Editing a nanobody against an Actinomyces GntR-type protein

The target is the HTH gntR-type domain-containing protein from Actinomyces graevenitzii: MRIDDTRPIWIQLAEIFRARITDGTWKPGQKIPSVRDLAIEASTNPNTVQRALAALDEEGLTVPKRTAGRFVATNDVALHALRKANAQAAADAYISACRALGVEREQAHSLIDERWDADT

The starting nanobody, numbered sequentially along its chain: QVQLQESGGGLVQAGGSLRLSCAVSGSILREYTMGWYRQAPGKQREFVASIDPSGDTFYRDSVKGRFTISRDNAKNTVYLQMNSLKPEDTAVYYCNADPPPSADTPDGPEYWGQGTQVTVSS

Modelled complex:
Amino acid sequence: MRIDDTRPIWIQLAEIFRARITDGTWKPGQKIPSVRDLAIEASTNPNTVQRALAALDEEGLTVPKRTAGRFVATNDVALHALRKANAQAAADAYISACRALGVEREQAHSLIDERWDADT
Amino acid sequence: QVQLQESGGGLVQAGGSLRLSCAVSGSILREYTMGWYRQAPGKQREFVASIDPSGDTFYRDSVKGRFTISRDNAKNTVYLQMNSLKPEDTAVYYCNADPPPSADTPDGPEYWGQGTQVTVSS
């Protein structure tokens, strides 16, 4: 697990945990590792892990169950929303870069088609 | 404004001891989780020890039994007692203050000191 010192640790952990959910490393309904285990894995204090997991709970991606631990949410509404939000953020970054370079909408759109299959 | 200032680093022979201090300016010590991280050249910053507001401690496995974190609320100071030092403990040591978890405001400010060098010679 890679954590750098340019951004708050809890933000980076939340990004990593979201990615595990979206890529299927942590499956719907799965029990995720304990705060203590995650703190060891990330080489961070347990408080920072709890901050990251609180963000995932708030987003509906994880559900704490009192004596049983914490689980990936089983409904796919939050997961679908997360994937859509990530795709929207990537599109916004692309549009912003195109505008800064003077690339027009039509050219920006056709460039997506040109590149879609280039990195298989 | 909160500031963290580390002191007590230096050069020590393997098997020796050092005590690091982190002076905290500001009224956060009773509410924040205080901790120590370290960074060796070319490596990621890694967790060493933490102490929460209730006094519960957590240690990296490689330092457990050798290092002791403590705090003195009256002096606004956090300590790291490092015993049985090994060459692999050589790093810059950073004091850290981390706010309590909150689902409503998870982005509360973290505070970091500027670091103090610890060098353990073989």
């Amino acid at each position: 697990m890679r954590i750098d010192d340019t951004r708050p640790i809890w933000i980076q952990l939340a990004e990593i945990f979201r990615a595990r959910i979206t890529d299927g490393t942590w499956k719907p309904g799965q029990k995720i590792p304990s705060v203590r285990d995650l703190a060891i894995e990330a080489s961070t204090n347990p408080n920072t892990v709890q901050r990251a997991l609180a963000a995932l709970d708030e987003e509906g991606l994880t559900v704490p169950k009192r004596t049983a631990g914490r689980f990936v949410a089983t409904n796919d509404v939050a997961l679908h929303a997360l994937r859509k939000a990530n795709a929207q953020a990537a599109a916004d970054a692309y549009i912003s870069a195109c505008r800064a370079l003077g690339v027009e909408r039509e050219q920006a759109h056709s460039l997506i088609d040109e590149r879609w299959d280039a990195d298989t | 404004q909160v500031q963290l200032q580390e002191s007590g680093g230096g050069l020590v022979q393997a098997g020796g001891s050092l005590r690091l201090s982190c002076a905290v300016s500001g009224s956060i010590l009773r509410e924040y989780t205080m901790g120590w991280y370290r960074q060796a050249p070319g490596k990621q910053r890694e967790f060493v020890a933490s102490i929460d507001p209730s006094g519960d401690t957590f240690y990296r496995d490689s330092v457990k039994g050798r290092f002791t974190i403590s705090r003195d609320n009256a002096k606004n100071t956090v300590y790291l007692q490092m015993n049985s030092l090994k060459p692999e403990d050589t790093a810059v040591y950073y004091c850290n203050a981390d706010p309590p978890p909150s689902a409503d405001t998870p982005d509360g400010p973290e505070y970091w000191g500027q670091g103090t060098q610890v060098t353990v010679s073989s």

All structures and binding effects described here are computed predictions, not measurements.

1. The first design makes the nanobody edits S50L in CDR2 and P100R in CDR3, and the predicted effect is strongly negative. Originally, S50 grazes target N45 and P46, and P100 grazes target N47. The variant has no reliable placement on the target. Larger side chains may not fit, or the loop may need proline's stiffness.

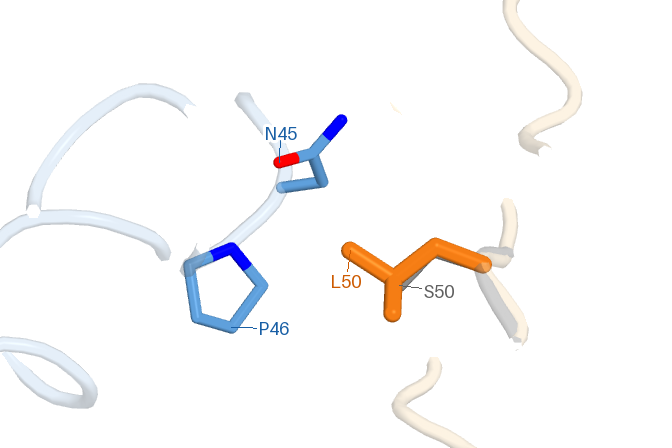
S50L beside target N45 and P46, overlaid on the earlier pose, with the old side chain gray, the new one orange and target residues blue. These views use one predicted model apiece and draw its polar contacts as dashes; only those that persist from model to model count as bonds in the text.

2. With D98Y and D107Y in CDR3, computed binding goes far down from the start. D98 hydrogen-bonds to target N47 and T48 and forms a salt bridge with target R51, all in one helix, while D107 rests against target W10. Tyrosine is bulky and uncharged, so it cannot replace that bridge, and no convincing complex emerges.

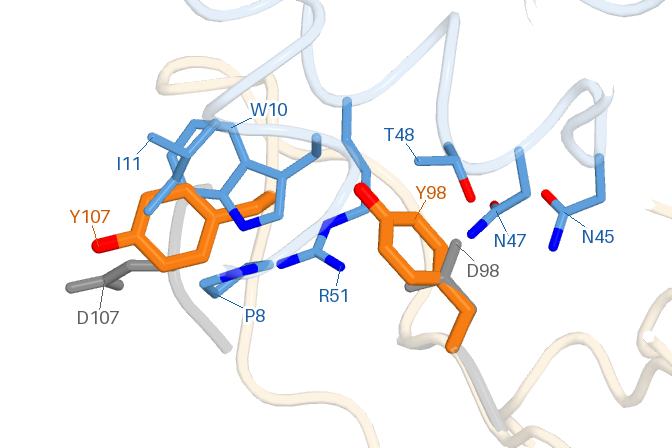
D98Y and D107Y near target W10, N47, T48 and R51, overlaid on the earlier pose.

3. T33P in CDR1 with P106G in CDR3 is predicted to be neutral. P33 lies against target N47 as threonine does. G106 keeps the hydrogen bond to target R51, which uses the nanobody's backbone and so needs no particular side chain. Elsewhere, hydrogen bonds are both gained and lost. The start remains the best design so far.

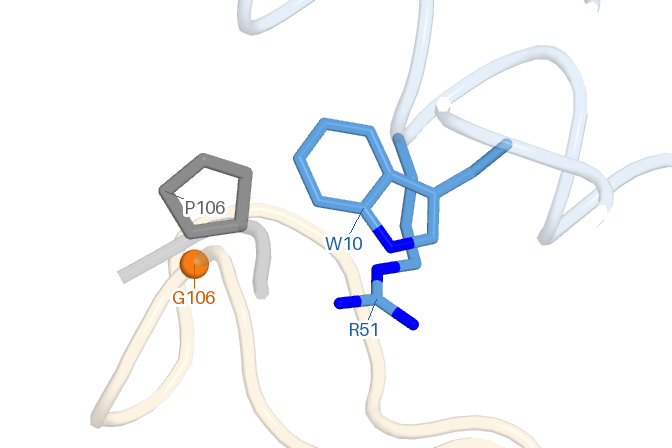
P106G with target W10 and R51.

4. F58G in CDR2 with D98G comes out far behind in the prediction. The F58 ring packs against target R36, A39, I40 and P46, a largely nonpolar surface. Glycines remove both this ring and the polar contacts of D98, and either loss could explain why the model finds no dependable pose.

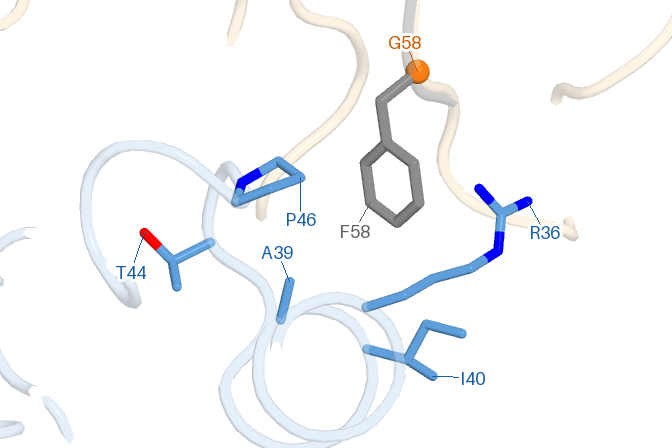
F58G facing target R36, A39, I40 and P46, overlaid on the earlier pose.

5. For D107N and E110D in CDR3, the predicted effect is positive. N107 still packs against target W10. E110 lies against target P8 and forms a salt bridge with R51, whereas the shorter D110 only brushes them. The backbone of D98 gains a hydrogen bond to target N47, while framework Y37 and R60 each lose one. These contacts do not clearly explain the gain. Both edits carry forward into the new best design so far.

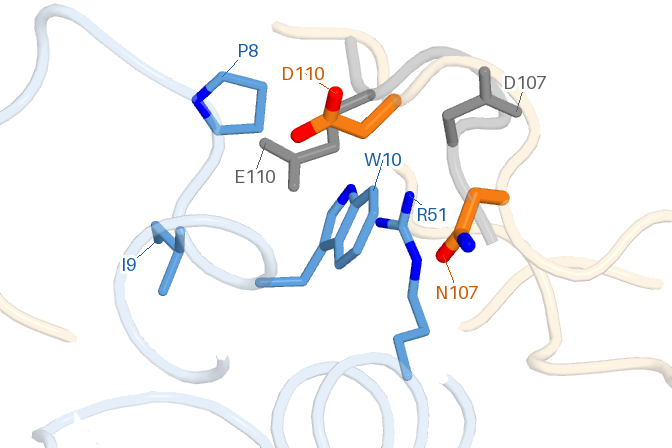
E110D and D107N with target P8, I9, W10 and R51.

6. Adding S50G and F58Y makes the nanobody much less likely to bind, by the model. In the best design so far, S50 sits against target N45 and F58 covers the patch around target I40. The variant has no trustworthy pose. Tyrosine's hydroxyl may suit that patch poorly, though glycine also removes a contact.

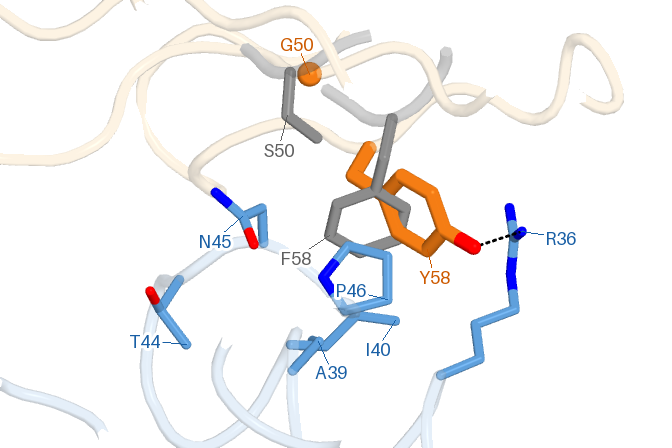
F58Y and S50G with target R36, A39, I40, N45 and P46.

7. N107T with D110Q is predicted to be strongly deleterious. T107 loses steady contact with target W10, and the uncharged Q110 only skims target P8, I9 and R51. D98 also gives up hydrogen bonds to target N47 and T48. A new salt bridge from framework R45 to target D5 apparently cannot compensate.

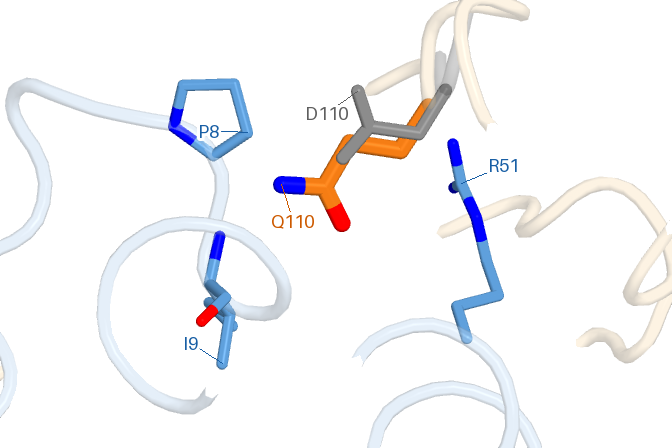
D110Q with target P8, I9 and R51.

8. Computed binding drops sharply with D98V and N107Q, and the model cannot place the nanobody with confidence. Valine's side chain can neither hydrogen-bond to target N47 and T48 nor pair with R51 as aspartate does. Glutamine also lengthens the residue facing target W10, so the cause is not isolated.

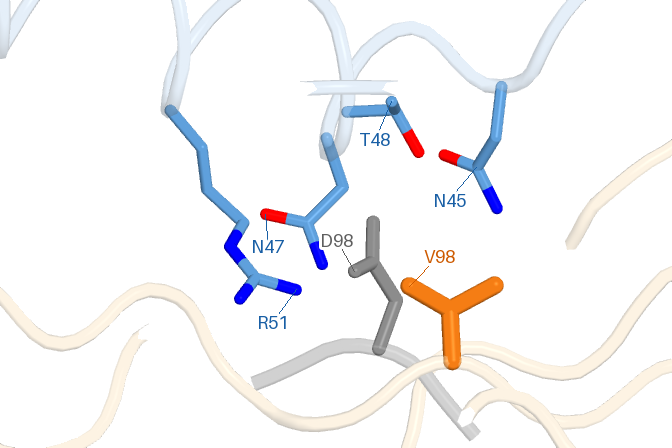
D98V with target N45, N47, T48 and R51.

9. The design with D98N and G108E, both in CDR3, falls well behind in the prediction. N98 keeps the hydrogen bonds to target N47 and T48 but loses the salt bridge to R51. E108 barely reaches target W10 and R51, losing the backbone hydrogen bond that G108 makes to R51. Nanobody P99 also stops packing against that arginine. These losses converge on target R51, suggesting that it is an anchor.

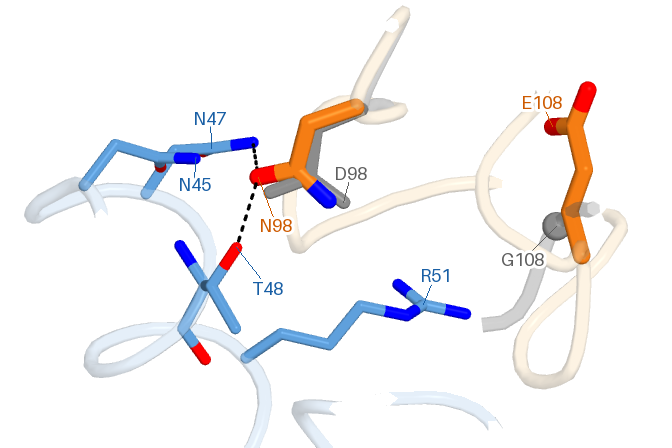
D98N and G108E with target N45, N47, T48 and R51.

10. N107D with D110Q has a large negative predicted effect. D107 makes only faint contact with target W10, Q110 shifts from target P8 and R51 onto I9, and the backbone bond from D98 to target N47 disappears. This design differs from the start only in having glutamine for glutamate at 110. Together with design 7, it suggests that an acid there is useful near target R51.

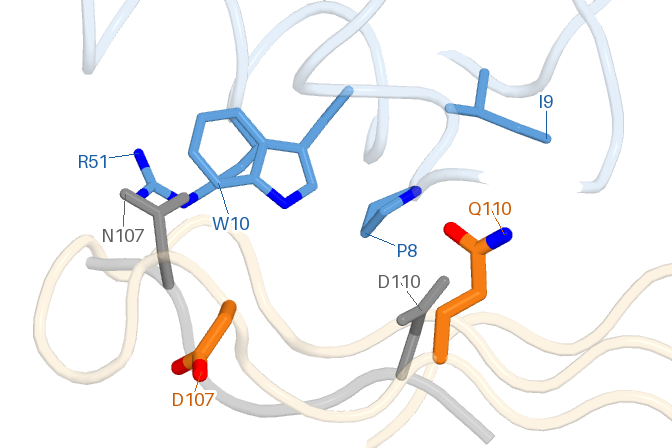
D110Q and N107D with target P8, I9, W10 and R51.

11. With D98Y and P100T, binding is far less likely, by the model, and no clear pose forms. P100 has only a glancing contact with target N47, whereas D98 engages N47, T48 and R51. The echo of design 2 points toward the tyrosine, although replacing proline could also loosen the loop.

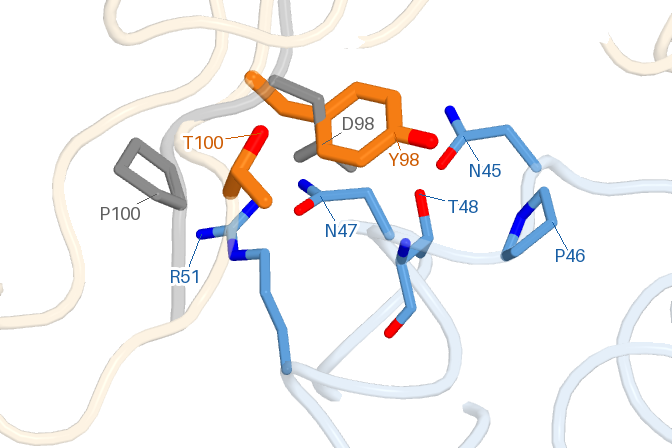
D98Y and P100T near target N47, T48 and R51, overlaid on the earlier pose.

12. F58Y with D98N sends computed binding steeply down. The edits add a hydroxyl at the target's I40 patch and remove a charge beside target R51, leaving no credible placement. Design 9 retains a pose with N98, so the tyrosine probably contributes to this disruption.

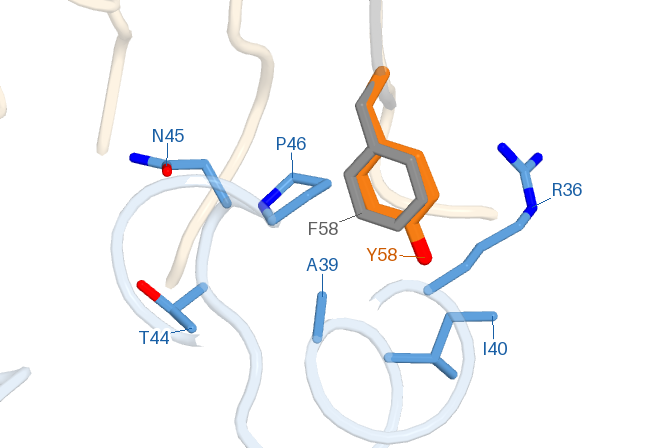
F58Y facing target R36, A39, I40 and P46, overlaid on the earlier pose.

13. The CDR3 edits N96D and P99Q are predicted to be highly deleterious. N96 lightly touches target N45, while P99 packs against target R51 and bonds through its backbone to N47. The variant's position is uncertain. Proline may hold this stretch in shape, but the new charge at 96 could also be responsible.

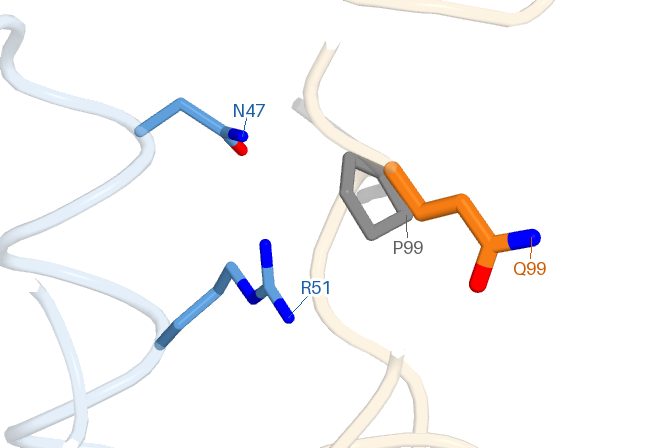
P99Q with target N47 and R51.

14. For F58L with D110E, the predicted effect is heavily negative, with no settled pose. Glutamate at 110 is already compatible with target P8 and R51 in the start, which makes leucine the likelier cause. Although nonpolar, it lacks the flat ring that spans target R36, A39, I40 and P46.

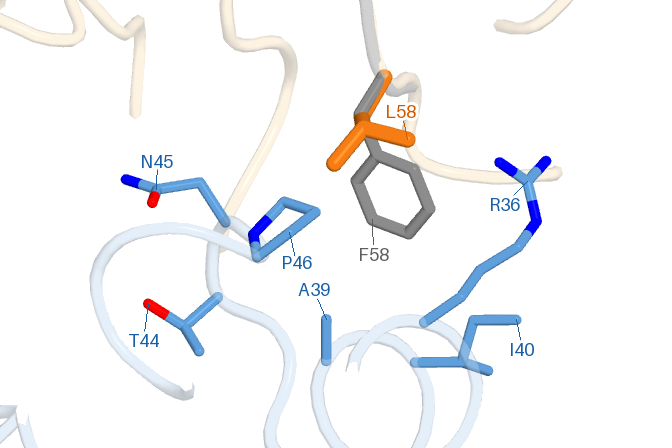
F58L facing target R36, A39, I40 and P46, overlaid on the earlier pose.

15. F58W with G108Y comes out a long way behind in the prediction, and the complex is poorly defined. Tryptophan may be too large for the surface F58 covers around target I40. Tyrosine may likewise crowd the place where the G108 backbone bonds to target R51.

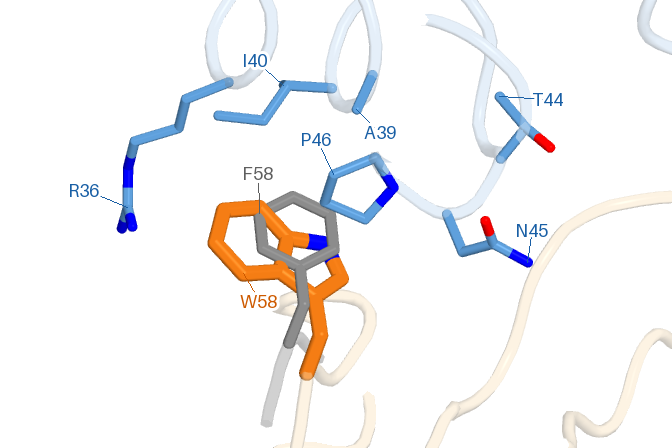
F58W with target R36, A39, I40 and P46.

16. D98A and N107L leave the nanobody much less likely to bind, by the model. Alanine strips away the carboxylate serving target N47, T48 and R51. Leucine might seem a good partner for target W10, where N107 rests, but without a reliable pose its contribution cannot be read.

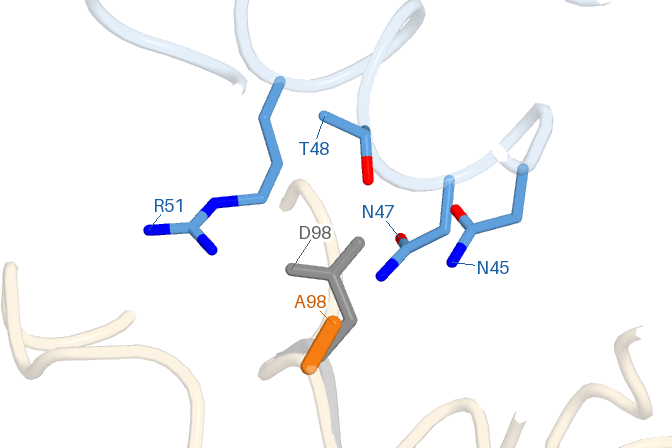
D98A with target N45, N47, T48 and R51.

17. Computed binding goes down markedly with F58W and P99W. Large indole rings replace both the phenyl ring against target I40 and the compact proline against target R51. No convincing arrangement results, plausibly because one or both sites lack room.

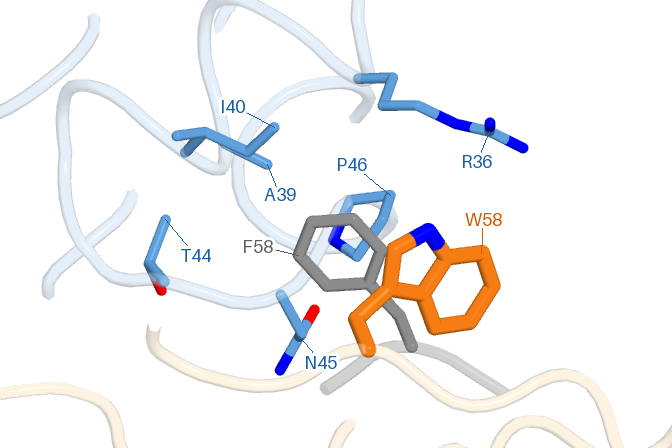
F58W with target R36, A39, I40 and P46.

18. D98E and P101V in CDR3 are together predicted to be beneficial. E98 keeps the salt bridge to target R51 and side-chain hydrogen bonds to N47 and T48. It loses the bonds involving backbone atoms, but now reaches target N45 and packs against N47, T48 and R51. V101 lies against target Q50 and R51 as proline does, and adds a backbone hydrogen bond to N47, plausibly through the amide hydrogen that proline lacks. Nanobody Y37 trades a bond to target T44 for one to N45, and R60 regains its bond to target S43. Either edit could supply the gain, and both are kept.

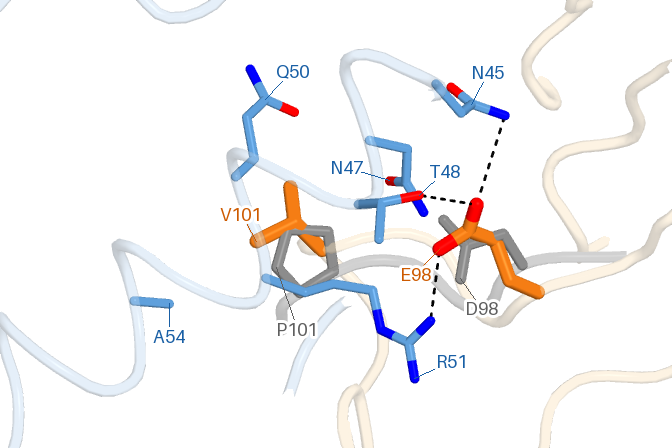
D98E and P101V with target N45, N47, T48, Q50 and R51.

Design 18 is the best overall, carrying D98E, P101V, D107N and E110D. It comes out ahead of the start in the prediction, and its modelled interface is moderately confident.

Its sequence is: QVQLQESGGGLVQAGGSLRLSCAVSGSILREYTMGWYRQAPGKQREFVASIDPSGDTFYRDSVKGRFTISRDNAKNTVYLQMNSLKPEDTAVYYCNAEPPVSADTPNGPDYWGQGTQVTVSS

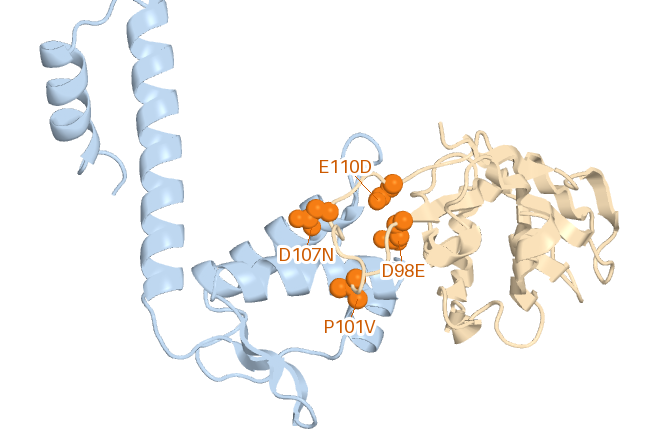
The final complex, with the target pale blue, the nanobody pale orange and side chains that differ from the start as orange spheres.

The predictions favor a binder that surrounds target N47, T48 and R51 with CDR3, although paired edits make each position's preference an inference. Position 98 appears to need an acid, which offers both charge and hydrogen bonds. Position 110 also favors an acid, and D110 forms a salt bridge with target R51 in the final design. Compact P99 and V101 pack against that arginine, the backbone at 106 and 108 bonds to it, and N107 rests on target W10.

At 58, the predictions favor phenylalanine, which ends up against target R36 and P46, and at 50 a small serine beside target N45. The framework supplies further contacts, untested by edits: Y37, F47 and R60 along the target's S43 to N45 loop, Y37 and W112 on target I9, and Q44 and R45 at target I3 and D5. The changes to avoid, by the model, are removing the charge at 98 or 110, replacing F58 even with a close relative, and adding bulk at 99 or 108.